Engineer: The surface our nanobody covers on this target, RNA 2',3'-cyclic phosphodiesterase from Candidatus Aminicenantes bacterium (perhaps one domain of it), is mostly β-strand with some loop. The sequences first.
Target: MRTFVAIDLNPEIKASLSSLVRSLRQTKAEVKWVGEPSFHLTLKFLGEIAAKDLEPIVSAMEAEARKSAPFYLECRSTGYFPEKGSPRVIWAGVVPSPELMDLKRRLEIAFEKLGFPREARDFHPHLTLGRVKSSRHLETVLRLLKQYEDKSFGQMEVKALTLFESILRPEGAEYRVIKEVKLG
Starting nanobody, the first template: QVQLQESGGGLVQAGGSLRLSCATSTHLSDDWSVAWFRQAPGKEREFVAVLIFSNGNTDYANSVKNRFTISRDNAKNTVYLQMNSLKPEDTAVYYCAASYGEYGYQNLGLIDNWGQGTQVTVSS

Backbone model:
Amino acid sequence: MRTFVAIDLNPEIKASLSSLVRSLRQTKAEVKWVGEPSFHLTLKFLGEIAAKDLEPIVSAMEAEARKSAPFYLECRSTGYFPEKGSPRVIWAGVVPSPELMDLKRRLEIAFEKLGFPREARDFHPHLTLGRVKSSRHLETVLRLLKQYEDKSFGQMEVKALTLFESILRPEGAEYRVIKEVKLG
Amino acid sequence: QVQLQESGGGLVQAGGSLRLSCATSTHLSDDWSVAWFRQAPGKEREFVAVLIFSNGNTDYANSVKNRFTISRDNAKNTVYLQMNSLKPEDTAVYYCAASYGEYGYQNLGLIDNWGQGTQVTVSS
Repeated sequence: MRTFVAIDLNPEIKASLSSLVRSLRQTKAEVKWVGEPSFHLTLKFLGEIAAKDLEPIVSAMEAEARKSAPFYLECRSTGYFPEKGSPRVIWAGVVPSPELMDLKRRLEIAFEKLGFPREARDFHPHLTLGRVKSSRHLETVLRLLKQYEDKSFGQMEVKALTLFESILRPEGAEYRVIKEVKLG
Repeated sequence: QVQLQESGGGLVQAGGSLRLSCATSTHLSDDWSVAWFRQAPGKEREFVAVLIFSNGNTDYANSVKNRFTISRDNAKNTVYLQMNSLKPEDTAVYYCAASYGEYGYQNLGLIDNWGQGTQVTVSS
């Protein structure tokens, strides 16, 4: 099964992001937009795992989660990747608080000990809104994103980490919760 | 727009080998990953292998580990899947897929760059 560790978002932030996505859909750009249930902040992609690997993974999540007190997360701003060249991912930002960045770093180290390679690129916390399929009408999307450059989509208290399964369906990816682990 | 073209499928006897190719329409920077998926008749599309360009890391489905190898020829804009010790259960349409990821994470469950597929048939 394909798995990743993420922070699931509260309903208020998901509703705010869905409102933005509805506006962006009106551009008729060829983008595969994320649906409201799928909004999350990915912390670590684990890839393909066997069922026997779940216990060590959950134990590592529990151990690192206990070291973090609950903290606040703010969703703010918009952008796209790459910043130079043809955009491929449309996103809403997450403020990189010291607590979030420390939790991310500790998870990378813990999962490396389990055989999951560390990510070499800098962590840029974000919420994927859509993946670009072509450049048709894309400039209109980018123009609308600028109107949200300094907008807040809300705040939440982070109290848990979630281990998700990613299931490829003909209509897109489906995410299933495997385990939720409380912060300490 | 990135287009993907698979080739190299065919009929092979059990225990044999095939090499699949995934040609991309343009050069893909190190911010990309390319993966192989497969779909047997009446089954859902399943993950096979991935190559993460930024660090060269690979990952494989447990059913193909140690039999399949994913690799890249950057000069030819091509990713390969070397399939050895093939079994009848490897019979499927094989798809290549590309996912862009910057700043350290990729969710291949949101892949929207797919090839058309190439049939692999392994006879017993």

Engineer: What does that surface offer a binder?

Analyst: Arginines and lysines, such as R2, R88, R121, R131 and R169, interspersed with nonpolar residues such as F45, F81 and L168. In the starting model, the binder's D31 and E44 form salt bridges with the target's R121 and R169, its W32 lies on R88, and its D59 bonds to the backbone of E48. Numbers run sequentially along each chain. Both the structures and the binding calls come from a structure prediction model and how it scores the interface; nothing here is measured.

Engineer: Start in CDR3. If we make Y100M and Y105T together, do we lose affinity?

Analyst: Yes, predicted affinity falls by a large margin, so the template stays. Y100 lies against the target's F81, P82 and R88, with a backbone H-bond to R131; Y105 touches T42. Neither replacement is placed confidently. Both edits remove an aromatic ring, which may be the cost, but the pair can't tell us which loss matters more.

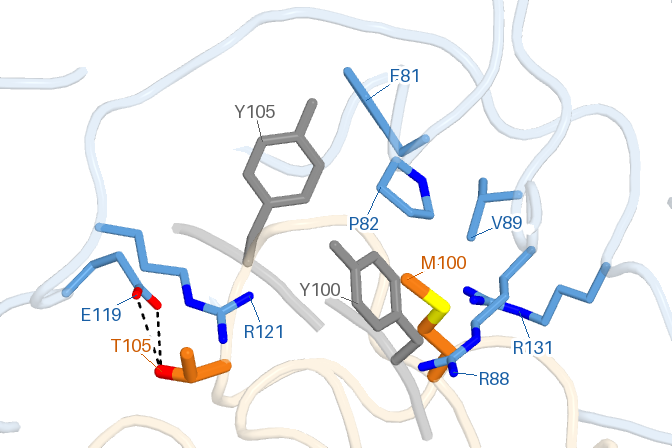
Close-up of Y100M and Y105T, with the old side chains gray, the new ones orange and target residues F81, P82, R88, V89, E119, R121 and R131 blue. Each close-up shows one of several predicted models, with close polar atoms joined by dashes; the discussion ignores those that don't recur across predictions.

Engineer: Also in CDR3, does Y103E help or hurt?

Analyst: It helps, by prediction, and becomes the new template. Y103 lies on the target's F81 and H124. E103 instead sits against F45 and H-bonds to T128. Elsewhere, the binder's G109 gains a backbone H-bond to K32, while Q1 loses its contact with S134. A polar, charged side chain seems to suit this spot better than a ring.

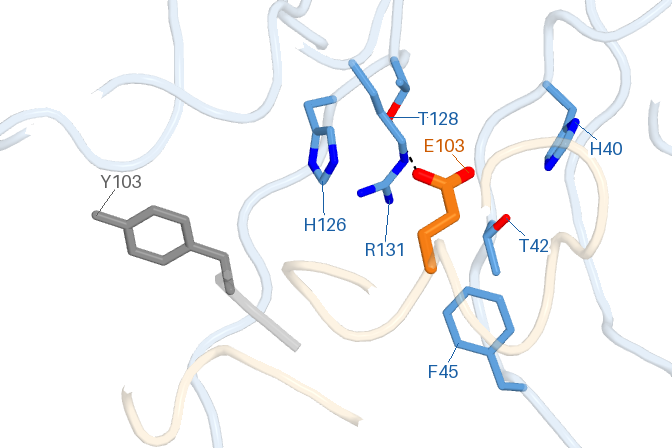
Close-up of Y103E, the old binder laid onto the new pose, with target residues H40, T42, F45, H126, T128 and R131.

Engineer: In a hypothetical where the template acquires Q106L, in the same loop, which direction would binding move?

Analyst: Probably nowhere; the prediction is flat, and the template stays. Q106 H-bonds to the target's R2, rests on F45 and makes a backbone H-bond to S166. L106 has only slight contact with R2 and F45. E103 also leaves F45, and G109 loses K32, while Y105 gains F45. On contacts alone, I'd have expected a loss; they don't explain the level result.

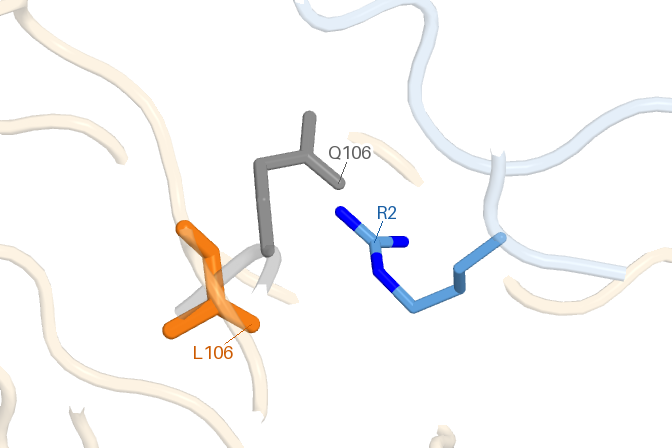
Close-up of Q106L, the old binder laid onto the new pose, with target residue R2.

Engineer: With respect to the target, does the Y100R, E103Y design bind more tightly than the template?

Analyst: No; binding is predicted to be far weaker, and the template stays. Y100's contacts with F81, P82 and R88, and E103's with F45 and T128, give way to side chains with no reliable placement. E103Y only restores the starting tyrosine, so Y100R probably does most of the harm. Arginine puts a positive charge near the target's R88 and R131, a likely repulsion.

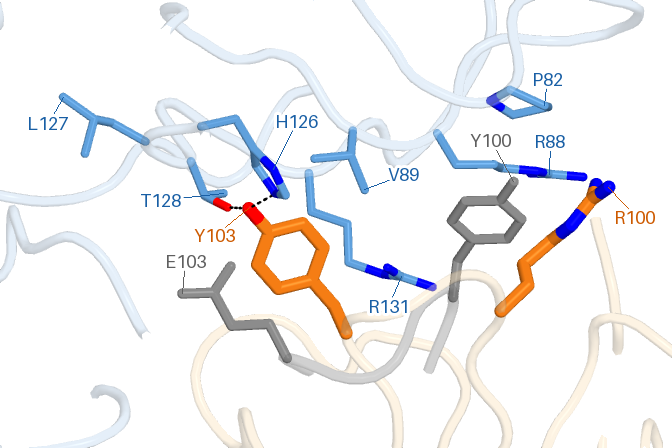
Close-up of Y100R and E103Y, with target residues P82, R88, V89, H126, L127, T128 and R131.

Engineer: Label the S99D, G109M design, with both edits in CDR3, as gain, loss or neutral with respect to binding.

Analyst: Loss, and a large one by prediction; the template is unchanged. D99 turns S99's slight contact with the target's R131 into a salt bridge. M109 swaps G109's backbone H-bond to K32 for contacts with I167, L168, R169, G172 and A173. But D59 loses its salt bridge with R2, which may outweigh those gains. The two edits can't be separated.

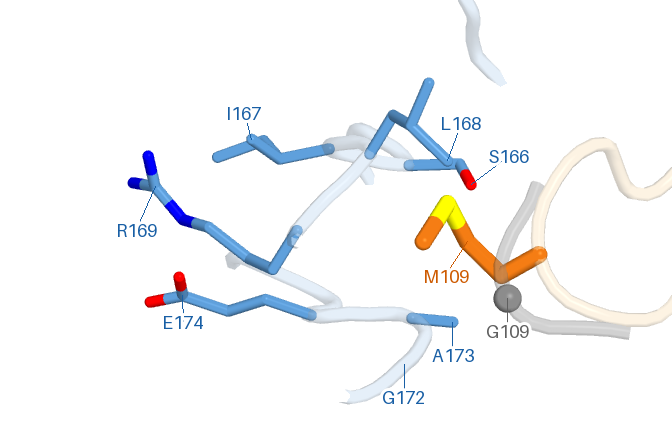
Close-up of G109M, with target residues S166, I167, L168, R169, G172, A173 and E174.

Engineer: If we make Y100G, do we lose affinity?

Analyst: Yes, predicted affinity falls sharply, and the template stays. The tyrosine that covered F81, P82 and R88 is gone, and the model gives G100 no dependable position. This edit stands alone, so the loss belongs to position 100. Glycine has no side chain to replace the ring, the likeliest reason.

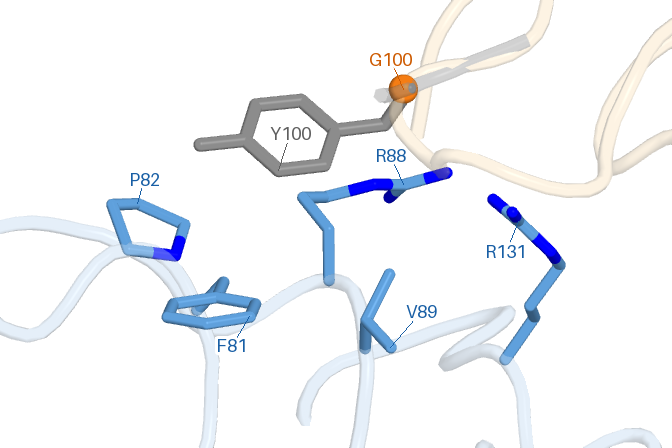
Close-up of Y100G, the variant laid onto the earlier design's pose, with target residues F81, P82, R88, V89 and R131.

Engineer: Moving to CDR2, does D59Y help or hurt?

Analyst: It hurts, badly, by prediction, so the template holds. D59 forms a salt bridge with the target's R2 and H-bonds to the backbone of E48. Y59 lies on L46 and G47 instead. E44 also loses its salt bridge with R169, and Q106 its H-bond to R2. The likely cost is the negative charge facing R2, which tyrosine can't supply.

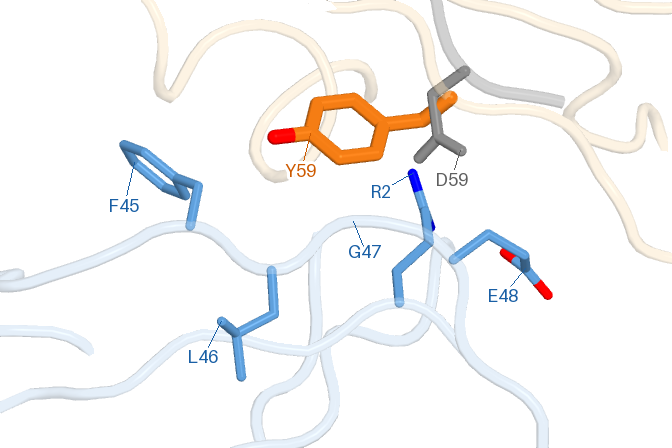
Close-up of D59Y, with target residues R2, F45, L46, G47 and E48.

Engineer: Back in CDR3, in a hypothetical where the template acquires Q106Y, which direction would binding move?

Analyst: Downward, most likely, and the template stays. Y106 keeps F45 and adds G47, but gives up Q106's H-bonds to R2 and S166. New H-bonds appear elsewhere, including S99 to R131 and N107 to S166, without rescuing the prediction. Q106L also lost the R2 bond yet held level, so tyrosine's bulk may be the problem.

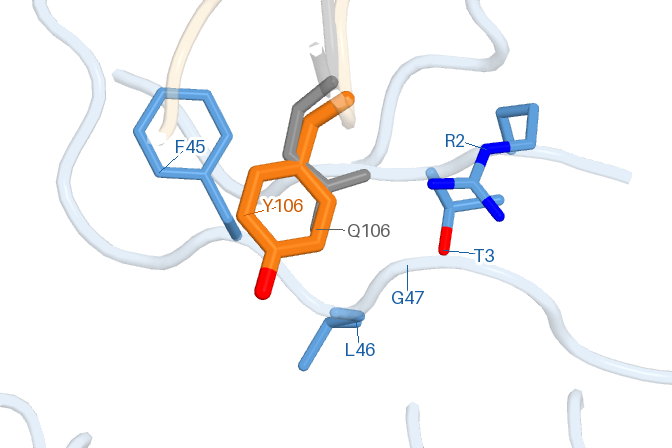
Close-up of Q106Y, with target residues R2, T3, F45, L46 and G47.

Engineer: With respect to the target, does the G104D design, again in CDR3, bind more tightly than the template?

Analyst: Yes, it is predicted to bind more tightly, and it becomes the new template. G104 has only slight contact with the target's R131; D104 forms a salt bridge with it, and so now does E103. N62 gains a backbone H-bond to E48, while G109 and L110 lose theirs to K32 and R131. Added negative charge beside an arginine is the plausible reason.

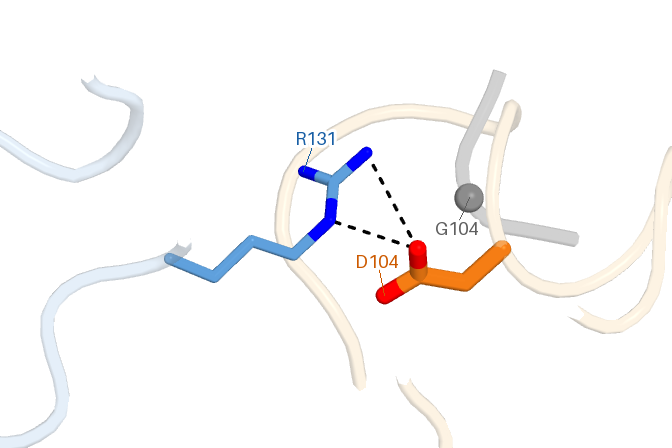
Close-up of G104D, with target residue R131.

Engineer: Label the L108V, D112E design, with both edits late in CDR3, as gain, loss or neutral.

Analyst: Loss, by prediction; the template stays. L108 touches R2, S166, I167 and L168, but V108 keeps only L168. E112 gains a salt bridge with R131, where D112 had slight contact with K32 and K133. Meanwhile, Q106 loses its H-bond to R2. Valine's smaller nonpolar surface may be the cost, though the edits came together.

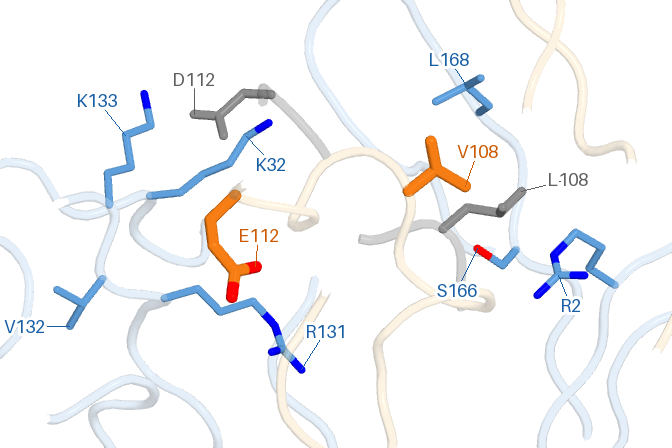
Close-up of L108V and D112E, with target residues R2, K32, R131, V132, K133, S166 and L168.

Engineer: If we make S29D in CDR1 and Q106M in CDR3, do we lose affinity?

Analyst: No, predicted affinity is kept, and the template stays as it is. Position 29 has no steady contact with the target before or after. M106 stays on F45 but loses the H-bond to R2. Methionine's nonpolar contact may offset that loss.

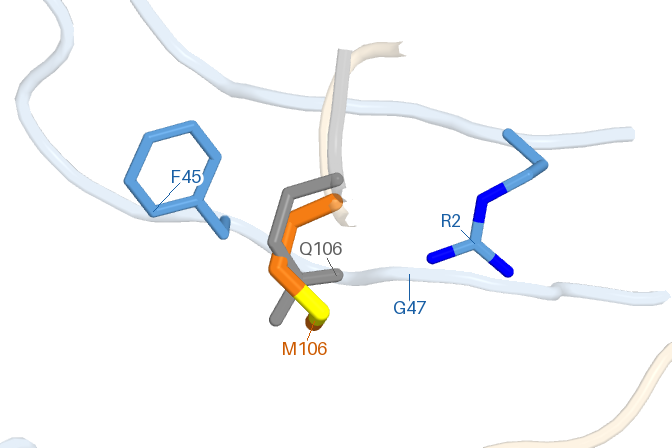
Close-up of Q106M, with target residues R2, F45 and G47.

Engineer: In CDR2, does D59N help or hurt? It's nearly the same size.

Analyst: It hurts, and the predicted drop is large; the template stays. N59 still H-bonds to the target's R2 and to the backbone of E48, and even adds contact with G47 and E48. What it lacks is the charge, and so the salt bridge with R2. That is the likely reason, though N62 also loses its backbone H-bond to E48.

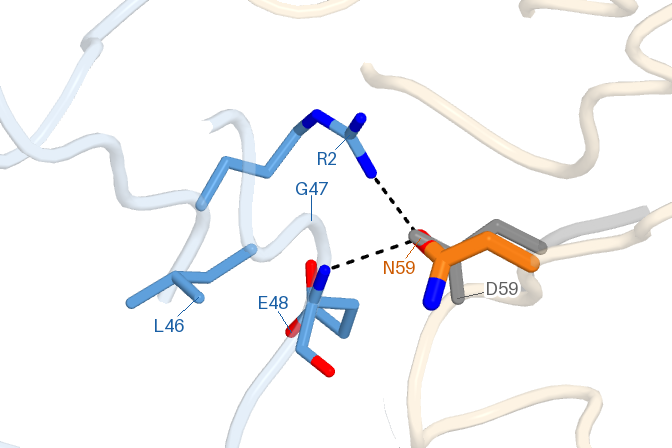
Close-up of D59N, with target residues R2, L46, G47 and E48.

Engineer: In a hypothetical where the template acquires S99A, at the start of CDR3, which direction would binding move?

Analyst: Downward, most likely, so the template is kept. S99 touches R131 only slightly, and A99 has no steady contact. N62 loses its H-bond to E48, and N107 its contact with F45. Losing a polar hydroxyl may matter, but the contacts explain the drop only in part.

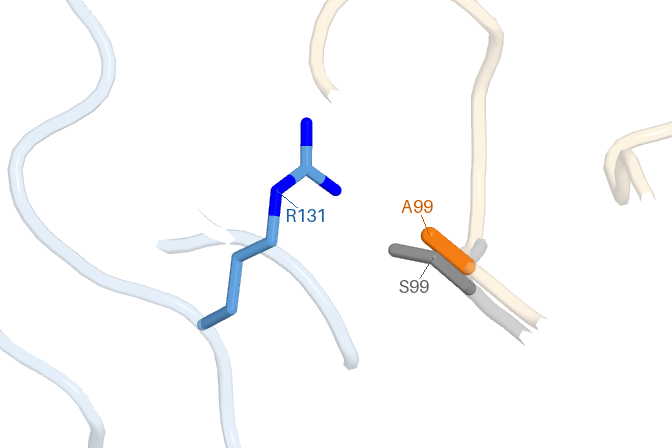
Close-up of S99A, with target residue R131.

Engineer: With respect to the target, does the S29D design bind more tightly than the template?

Analyst: No, predicted binding is essentially unchanged, and the template stays. Neither S29 nor D29 has steady contact with the target, which probably explains it. This also suggests that Q106M, tried earlier with S29D, is close to neutral itself.

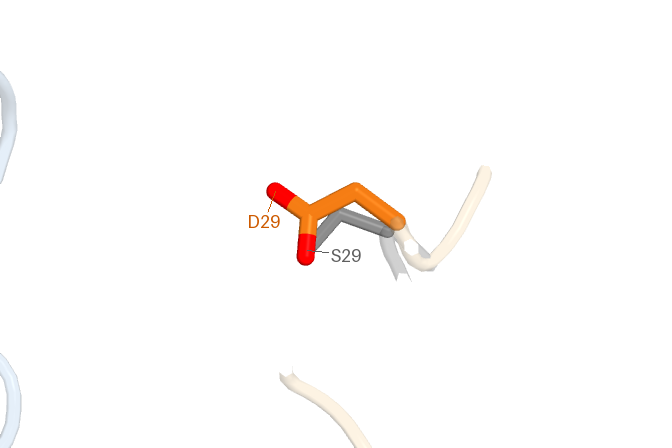
Close-up of S29D, with no target residue near enough to be drawn.

Engineer: Label the S99W design as gain, loss or neutral.

Analyst: Loss, by prediction, with no change of template. W99 lies against the target's R131, more contact than S99 had. But E103 loses its H-bond to T128 and its salt bridge with R131, and Y105 its backbone H-bond to R2. The bulky ring may be disturbing those better-suited partners.

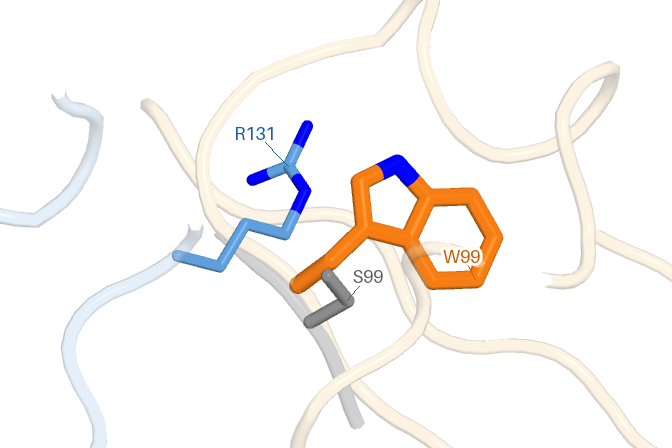
Close-up of S99W, with target residue R131.

Engineer: If we make S99A again, this time with Y105F, do we lose affinity?

Analyst: No, we gain it, by prediction, and this design becomes the template. F105 keeps the backbone H-bond to R2, A99 has no steady contact, and E102 now touches F45. Y100 loses its backbone H-bond to R131. S99A alone was a predicted loss, so Y105F probably brings the benefit, though it wasn't tried alone. The contacts don't show why.

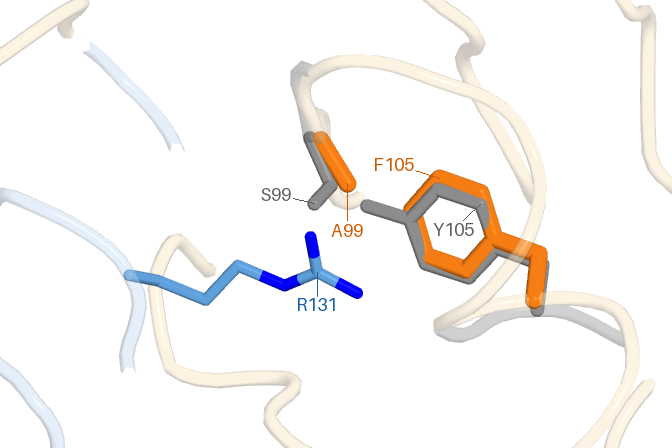
Close-up of Y105F and S99A, with target residue R131.

Engineer: Does V50P in CDR2, combined with L108M in CDR3, help or hurt?

Analyst: It hurts, with a large predicted loss, so the template stays. V50 has no steady contact, and P50 only brushes R2. M108 keeps L168 but loses R2, S166 and I167, and Q106 loses its H-bond to R2. Poorer nonpolar cover at 108 may contribute, but proline in CDR2 could also be to blame.

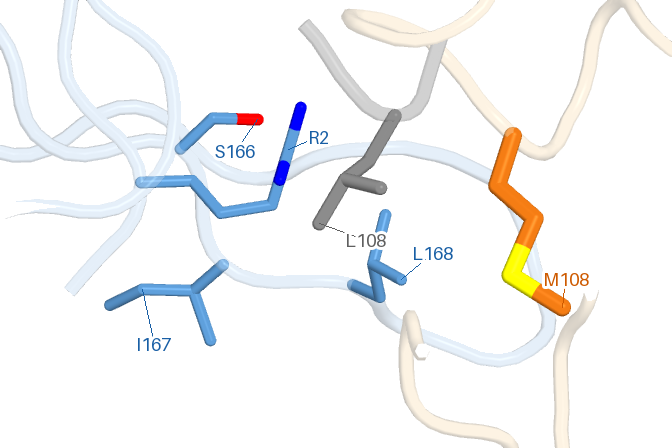
Close-up of L108M, with target residues R2, S166, I167 and L168.

Engineer: So which design finishes best?

Analyst: The one carrying Y103E, G104D, S99A and Y105F, predicted to bind far better than the start.
Final nanobody: QVQLQESGGGLVQAGGSLRLSCATSTHLSDDWSVAWFRQAPGKEREFVAVLIFSNGNTDYANSVKNRFTISRDNAKNTVYLQMNSLKPEDTAVYYCAAAYGEEDFQNLGLIDNWGQGTQVTVSS

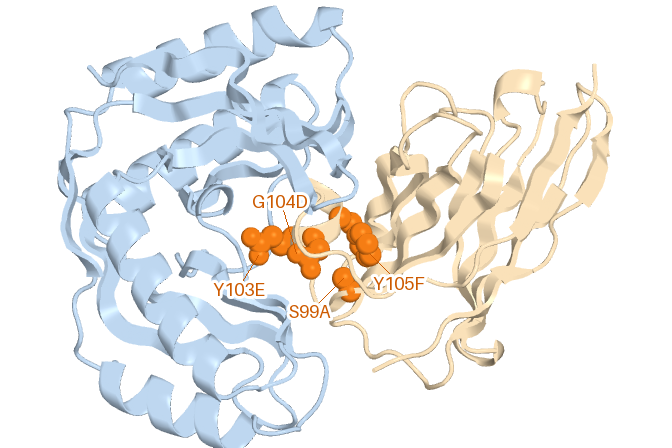
The whole final complex, target pale blue and binder pale orange, with side chains that differ from the start as orange spheres.

Engineer: What does this target want from a binder?

Analyst: The predictions favor negative charge facing its arginines. Keep aspartate at 59, opposite R2: asparagine and tyrosine both cost heavily. Place acids at 103 and 104, near R131. Keep tyrosine at 100, over P82, R88 and V89; glycine alone was costly, and the pairs containing methionine or arginine fared just as badly.

Leucine at 108 covers R2, S166, I167 and L168. Valine and methionine there each came with a loss, but always beside another edit, so that lesson is tentative. Position 106 accepts glutamine, leucine or methionine, but not tyrosine. Phenylalanine at 105 looks favorable alongside alanine at 99. At 99, avoid tryptophan, and don't assume that a new salt bridge pays: aspartate there, paired with G109M, came with a large loss. Position 29 seems free to vary. W32 on R88 and E44 with R169 also support the modelled interface, but neither was varied, so their worth is untested.